The target is MOB-like protein phocein from Pongo abelii.

Target sequence: MVMAEGTAVLRRNRPGTKAQDFYNWPDESFDEMDSTLAVQQYIQQNIRADCSNIDKILEPPEGQDEGVWKYEHLRQFCLELNGLAVKLQSECHPDTCTQMTATEQWIFLCAAHKTPKECPAIDYTRHTLDGAACLLNSNKYFPSRVSIKESSVAKLGSVCRRIYRIFSHAYFHHRQIFDEYENETFLCHRFTKFVMKYNLMSKDNLIVPILEEEVQNSVSGESEA

Starting binder: SEELLEHMSPSEARKILREVKAYFRNDPDVVEIVYDVLDSLRKGSLEDAKDYLVELINEIENYGYVRKLLVVHMYLVKVEEAQQ

Here is the predicted structure of the unmutated complex.
Amino acid sequence: MVMAEGTAVLRRNRPGTKAQDFYNWPDESFDEMDSTLAVQQYIQQNIRADCSNIDKILEPPEGQDEGVWKYEHLRQFCLELNGLAVKLQSECHPDTCTQMTATEQWIFLCAAHKTPKECPAIDYTRHTLDGAACLLNSNKYFPSRVSIKESSVAKLGSVCRRIYRIFSHAYFHHRQIFDEYENETFLCHRFTKFVMKYNLMSKDNLIVPILEEEVQNSVSGESEA
Amino acid sequence: SEELLEHMSPSEARKILREVKAYFRNDPDVVEIVYDVLDSLRKGSLEDAKDYLVELINEIENYGYVRKLLVVHMYLVKVEEAQQ
Repeated sequence: MVMAEGTAVLRRNRPGTKAQDFYNWPDESFDEMDSTLAVQQYIQQNIRADCSNIDKILEPPEGQDEGVWKYEHLRQFCLELNGLAVKLQSECHPDTCTQMTATEQWIFLCAAHKTPKECPAIDYTRHTLDGAACLLNSNKYFPSRVSIKESSVAKLGSVCRRIYRIFSHAYFHHRQIFDEYENETFLCHRFTKFVMKYNLMSKDNLIVPILEEEVQNSVSGESEA
Repeated sequence: SEELLEHMSPSEARKILREVKAYFRNDPDVVEIVYDVLDSLRKGSLEDAKDYLVELINEIENYGYVRKLLVVHMYLVKVEEAQQ
């Protein structure tokens, strides 16, 4: 793999990198990619080409195993959500954002503990992303990058539901940060279309009105609720 | 409650889960998660059952069932510890 011009060999993206600069390295055809990383590289290449072209990004190449495709997209979502989490740190503080909520009525419990526990929203976010990464890299559940065990398919839906709370928390409680990151990456847009396409979350549980807001792009329509 | 925990059993835990499934029968995500908890229990994977159980707790907006499911979770922790 050829590294992008001007970047250190060890890191592809630095904190603050704009979305159009993500994964800035030479394109390769799918047939020429390393077979162990081919799907990941293909997805990242399409995102780099045009992150707003969600339908293209979500279109698997011919013959691509659907389980592996869903798995690699989910890994990519977790990677990009780390970027949102970094930006959330500037406002989502443990002493003022003491609970994980989407709307104010329901508190989400953190699964990263022996017993379910209320964590500050930023800690919940980090625990959830760390847990998702650990699970998706687990030899127990995902020993192969080229096939997905049938017994592990339920874990993909589970991860989707958990990481979605990061989007909904950011949207309802840190709207300016959410909008800035979404305008750069289209991440919540792509995630919403992804889970709908593969029936990983029901539409009624996708409470961020990301698709409806596209239709209404007036200046004042994005103010915080 | 403390009294529910004292009388908790595999059959009582499954009964609570089936009640949740029936109450939320029109929410396919909740139904799927209940199935995942029950399947994990059948297979003896207490780690998976507990994990799906927290997910179920976070997916439902009913304080009565959340309290019952938290007791089920505590029961499973105790069962797992007894197997150590």

All structures here are predicted, and each binding outcome is computed from the modelled interface rather than measured.

## Mutant 1

Predicted affinity after D36W/I60L stands below that of the starting design, which remains the current lead. In helix 3, W36 rests against target A154, which aspartate only grazed, while loop residue 60 still just brushes target W106. Binder D29 loses contacts with target M201 and S202, which may outweigh the new packing.

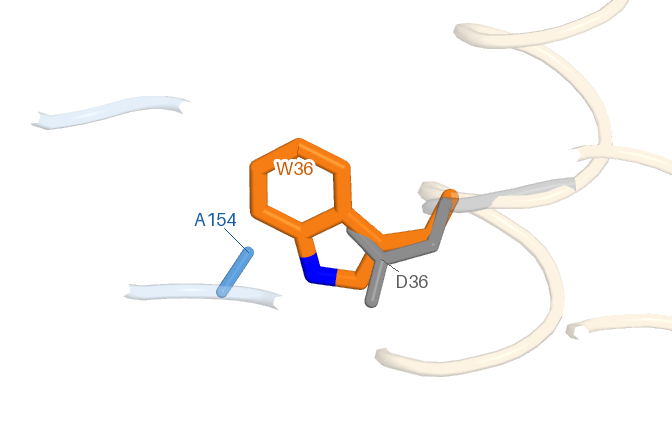
D36W beside target A154, with the old side chain gray, the new one orange and the target blue. Only one of the repeated predictions is pictured each time, with dashes for its possible hydrogen bonds; the text goes by what most predictions agree on, which may be fewer bonds.

## Mutant 2

E59D/Y63P gives a poorer predicted binder than the current lead. The shorter acid in helix 4 loses the salt bridge to target R165, and proline in helix 5 gives up tyrosine's packing against target W106. Either replacement could be responsible.

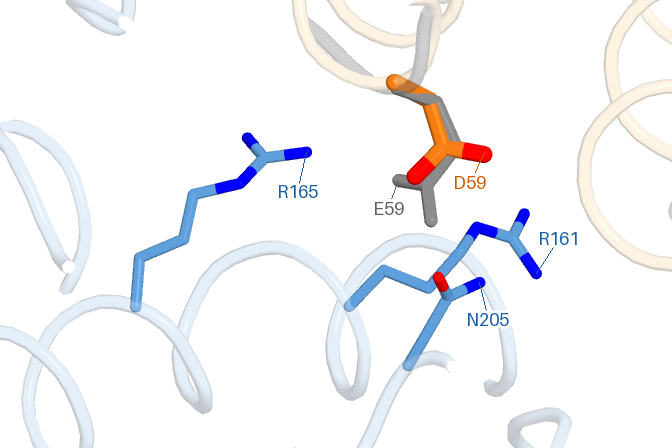
E59D with target R161, R165 and N205.

## Mutant 3

Against the target, N58F/E61Y is predicted to perform far worse than the current lead. Beforehand, N58 in helix 4 lies against target F108 and hydrogen-bonds to the L109 backbone, while the binder's loop residue E61 meets target W106. The mutant cannot be placed reliably, so its contacts offer no explanation.

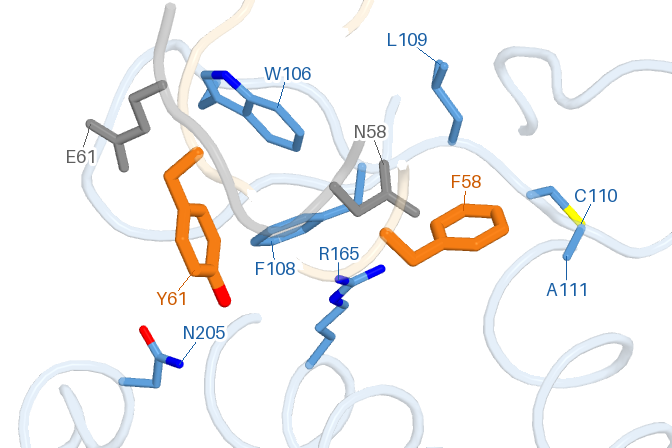
N58F/E61Y with target residues including W106, F108 and L109.

## Mutant 4

As a result of D29E/S45D, predicted affinity increases, and this mutant becomes the current lead. In helix 3, the longer E29 gains a salt bridge to target R161 while still hydrogen-bonding to S202 and N205. Binder loop residue 45, previously without a steady partner, pairs with target K140, and binder D51 picks up target K155. Both new acids plausibly suit this basic surface, though neither is tested alone.

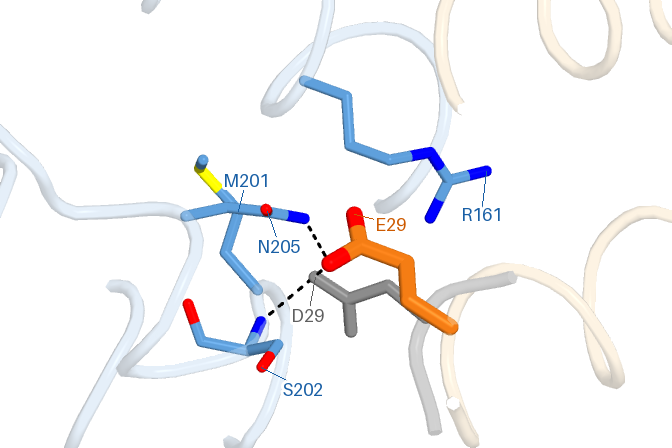
D29E with target R161, M201, S202 and N205.

## Mutant 5

Modelled binding after E55H/I57V appears greatly reduced. In helix 4, E55 bridges target R161 and R162 and hydrogen-bonds to S158, whereas histidine keeps only R162, through packing and a hydrogen bond. Binder residue 57 stays marginal to the interface, so the lost negative charge is the likelier cause.

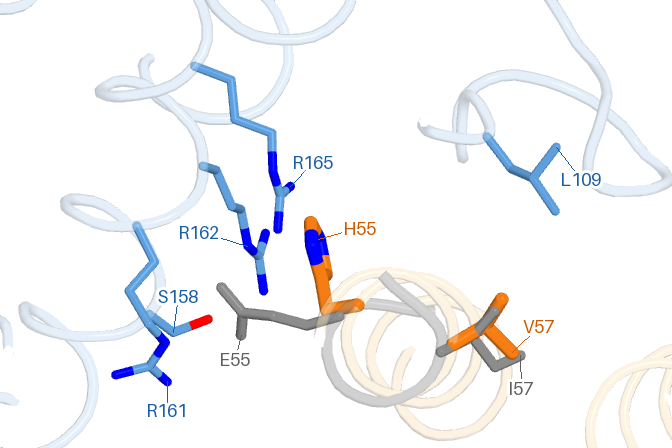
E55H/I57V with target L109, S158, R161, R162 and R165.

## Mutant 6

Computed affinity after E59Q/E61I stands below that of the current lead. Neutral Q59 keeps a hydrogen bond to target N205 but loses R161 packing and the R165 salt bridge. Binder I61 touches target Q105 as well as W106, while binder E29 lets go of target R161. The two replacements' effects cannot be separated.

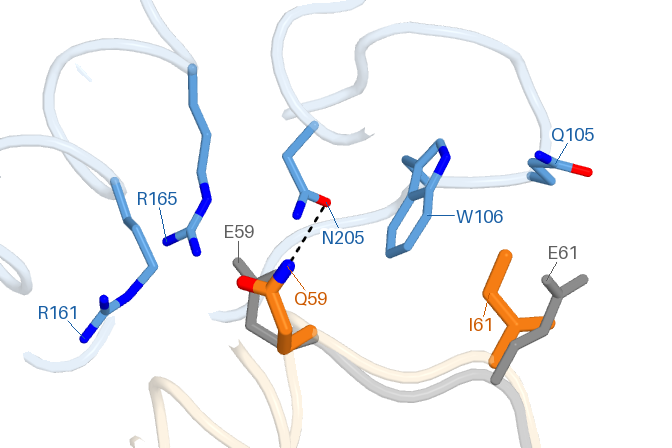
E59Q/E61I with target Q105, W106, R161, R165 and N205.

## Mutant 7

E32V/V54S is predicted to be about on par with the current lead. Residue 32 in helix 3 has no lasting target contact either way. In helix 4, serine only skims target A111 and P116, where valine nestled, suggesting that this packing is dispensable.

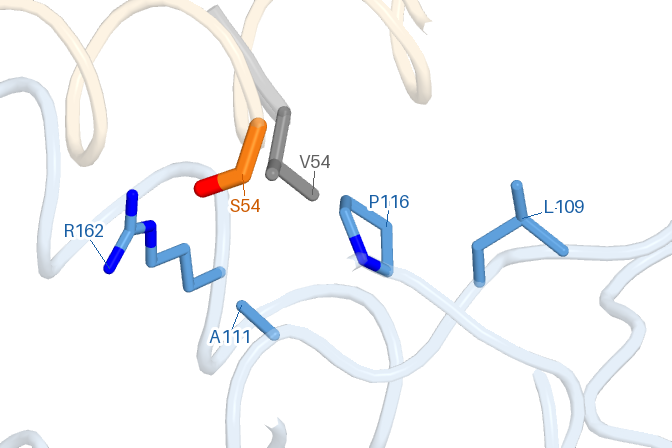
V54S with target L109, A111, P116 and R162.

## Mutant 8

Against the target, H73L performs worse than the current lead in the prediction. Both side chains pack from helix 5 onto target P116. Despite gains elsewhere, binder L70 and V77 lose target P116 and K114 respectively, and binder E55 loses its bridge to target R162. Leucine may change how the helix sits.

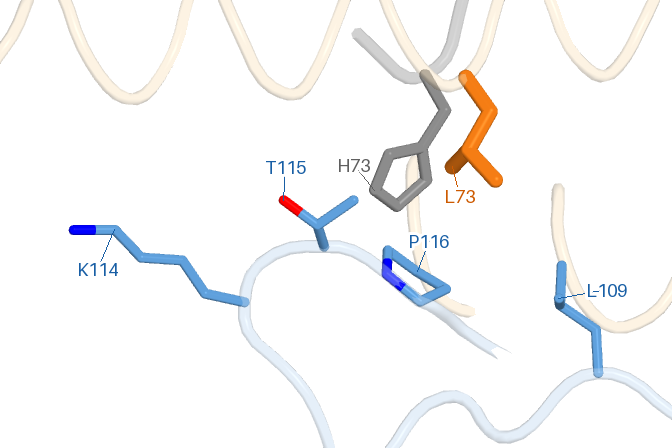
H73L with target L109, K114, T115 and P116.

## Mutant 9

With E32D/V54M, expected affinity holds, and the current lead stays. Binder residue 32 still lacks a partner, while M54 adds target L109 to valine's contacts with A111 and P116. Binder E29 loses its bridge to target R161, perhaps offsetting the extra packing.

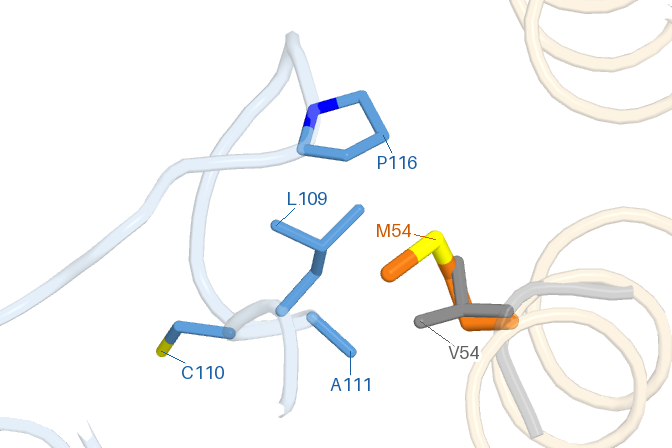
V54M with target L109, C110, A111 and P116.

## Mutant 10

Modelled binding after E47I/I57M appears unchanged, and neither helix 4 replacement is kept. I47 forfeits a salt bridge to target K140, while M57 settles against target L109, which isoleucine hardly reached. Binder E29 and I33 also lose target R161, so gains and losses may cancel.

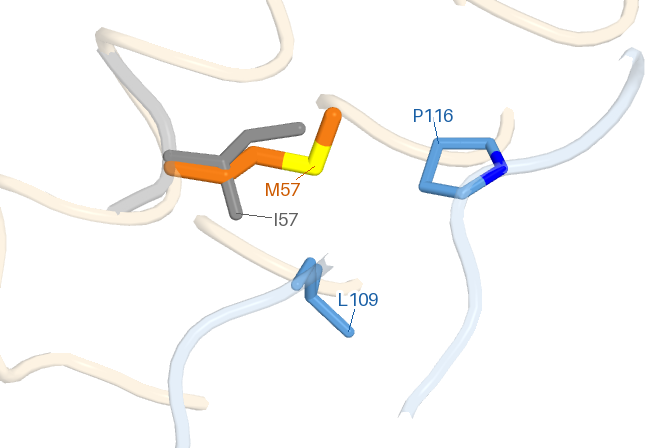
I57M with target L109 and P116.

## Mutant 11

Predicted affinity after E59L stands slightly above that of the current lead, and the replacement is carried forward. Leucine gives up glutamate's interactions with target R161 and R165 and only grazes N205, while binder Y52 gains target A154. These contacts hardly explain the improvement, but suggest that the bridge to target R165 is optional.

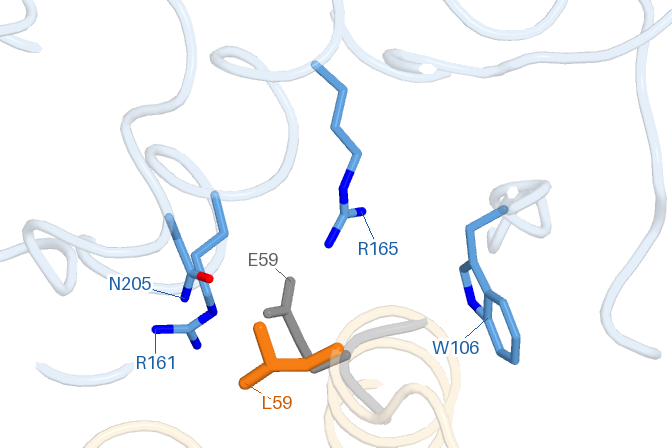
E59L with target W106, R161, R165 and N205.

## Mutant 12

Y52S gives a binder predicted to match the current lead, and is not kept. Tyrosine in helix 4 lies against target A154 and K155, whereas serine scarcely reaches K155. The ring seems to add little, or shifts elsewhere compensate, such as a new hydrogen bond from the backbone of binder N58 to target W106.

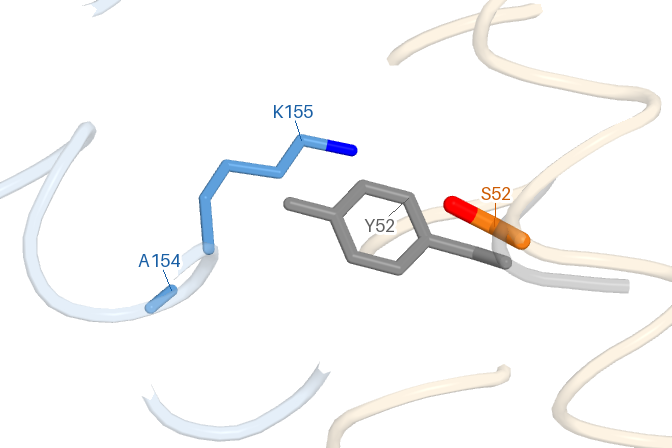
Y52S with target A154 and K155.

## Mutant 13

Against the target, D45E/E61F is predicted to perform far worse than the current lead. Previously, these loop positions bridge to target K140 and lean on target W106, respectively. The mutant's placement is too uncertain to interpret. An aromatic residue at binder position 61 is a suspect, as in mutant 3, but neither mutant isolates it.

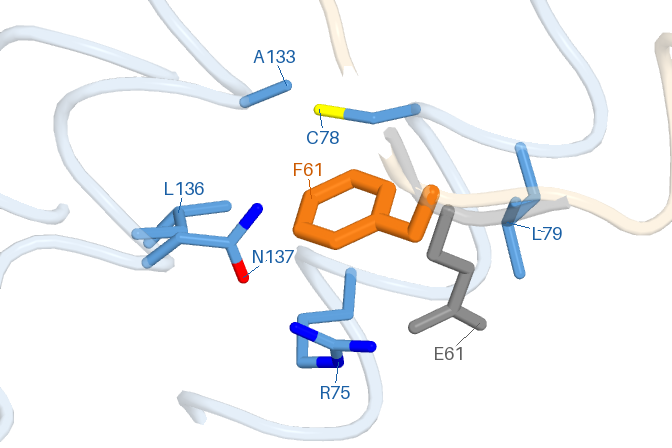
E61F, with the old binder laid onto the new pose, and target R75, C78, L79, A133, L136 and N137.

## Mutant 14

As a result of V66F/E81Q, both in helix 5, computed affinity decreases sharply. F66 meets target L109, whereas valine only brushed W106. Binder Q81 still touches target K114 but cannot form glutamate's salt bridge. The lost charge or the bulky ring could be responsible, and binder E29 and D51 each lose a hydrogen bond too.

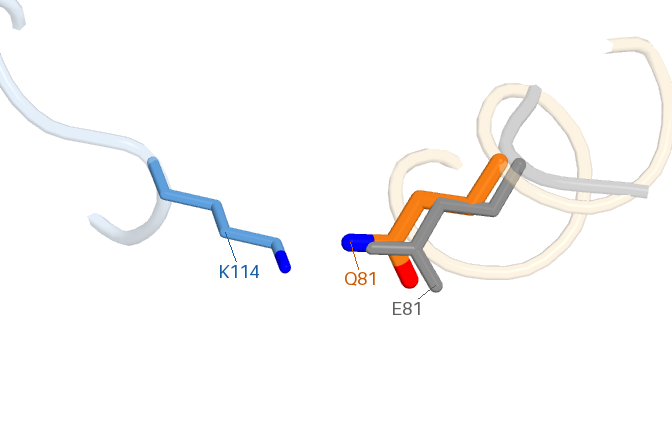
E81Q with target K114.

## Mutant 15

Modelled binding after E61L appears greatly reduced. Leucine lies against target W106 as glutamate did, so local contacts do not explain the drop. Farther away, binder E29 loses packing with target R161 and S202, and binder E55 with target S158. This lone replacement suggests that position 61 prefers glutamate to a hydrophobic side chain, consistent with mutants 3, 6 and 13.

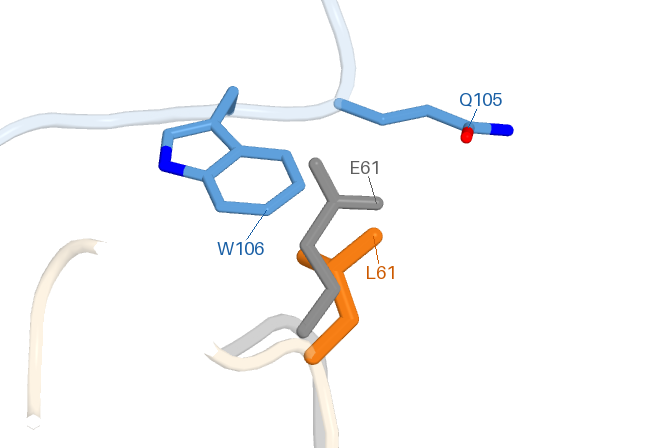
E61L with target Q105 and W106.

## Mutant 16

Predicted affinity after L59E/V66R stands above that of the current lead, and both replacements are kept. E59 recovers its bridge to target R165. Where valine made only glancing contact, R66 lies along target W106 and L109 and hydrogen-bonds to the I107 backbone, as binder Y63 now does too. This design differs from mutant 4 only by V66R, so arginine's long stem and hydrogen-bonding tip probably supply the gain.

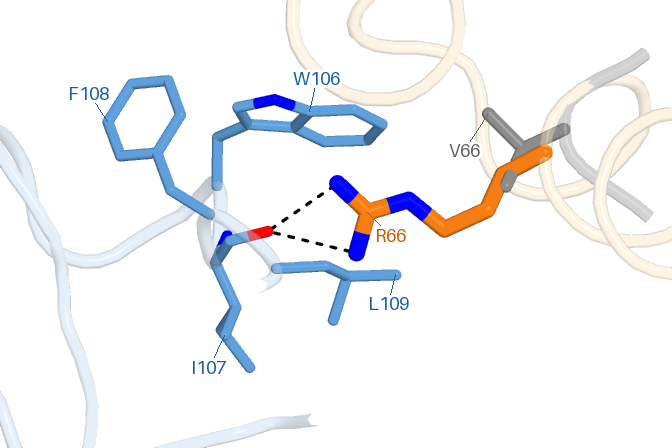
V66R with target W106, I107, F108 and L109.

## Mutant 17

D36E/E55D gives a slightly better predicted binder than the current lead, and is carried forward. The longer E36 turns a faint contact with target A154 into packing. Binder D55 keeps the bridges to target R161 and R162 and adds a hydrogen bond to S158. Either adjustment could account for the small gain.

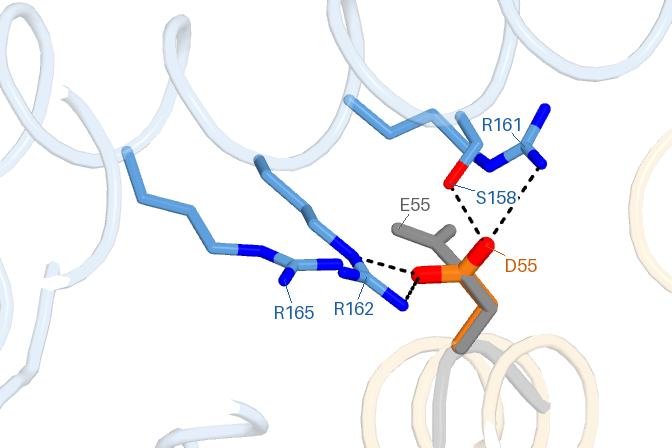
E55D with target S158, R161, R162 and R165.

## What the target wants

Mutant 17 is the best design overall. It carries D29E/D36E/S45D/E55D/V66R and is predicted to bind far better than the start, with a confidently modelled interface.

Final binder: SEELLEHMSPSEARKILREVKAYFRNDPEVVEIVYEVLDSLRKGDLEDAKDYLVDLINEIENYGYRRKLLVVHMYLVKVEEAQQ

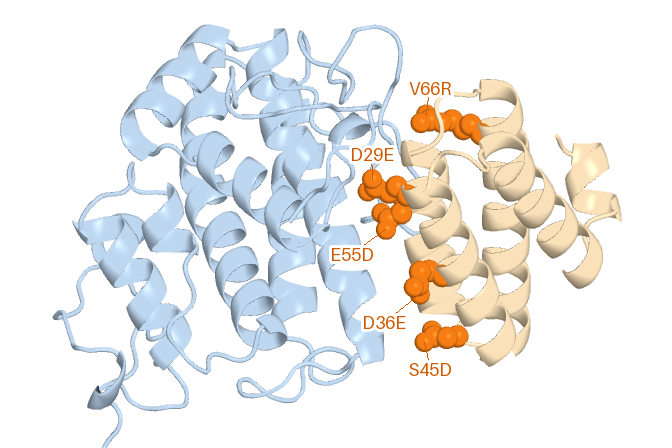
The final complex, with the target pale blue, the binder pale orange and side chains that differ from the start as orange spheres.

The predictions favor acidic side chains facing the target's basic surface. Binder E29 and D55 engage target R161, binder D51 and D55 engage target R162, and binder D45, E47 and D48 gather around target K140. Either acid serves at binder position 55.

Along the target loop from Q105 to P116, they favor packing combined with hydrogen bonds to the backbone, supplied by binder N58, Y63 and R66. They also favor keeping binder E61 against target W106, H73 against target P116 and, less certainly, E81 paired with target K114.

Binder positions 32, 52 and 54 tolerate the replacements tried, and 59 accepts leucine as well as glutamate. The predictions argue against leucine at 61 or 73 and, from paired replacements only, against other hydrophobic residues at 61, aromatic bulk at 36, 58 or 66, proline at 63, and loss of the charge at 55 or 81.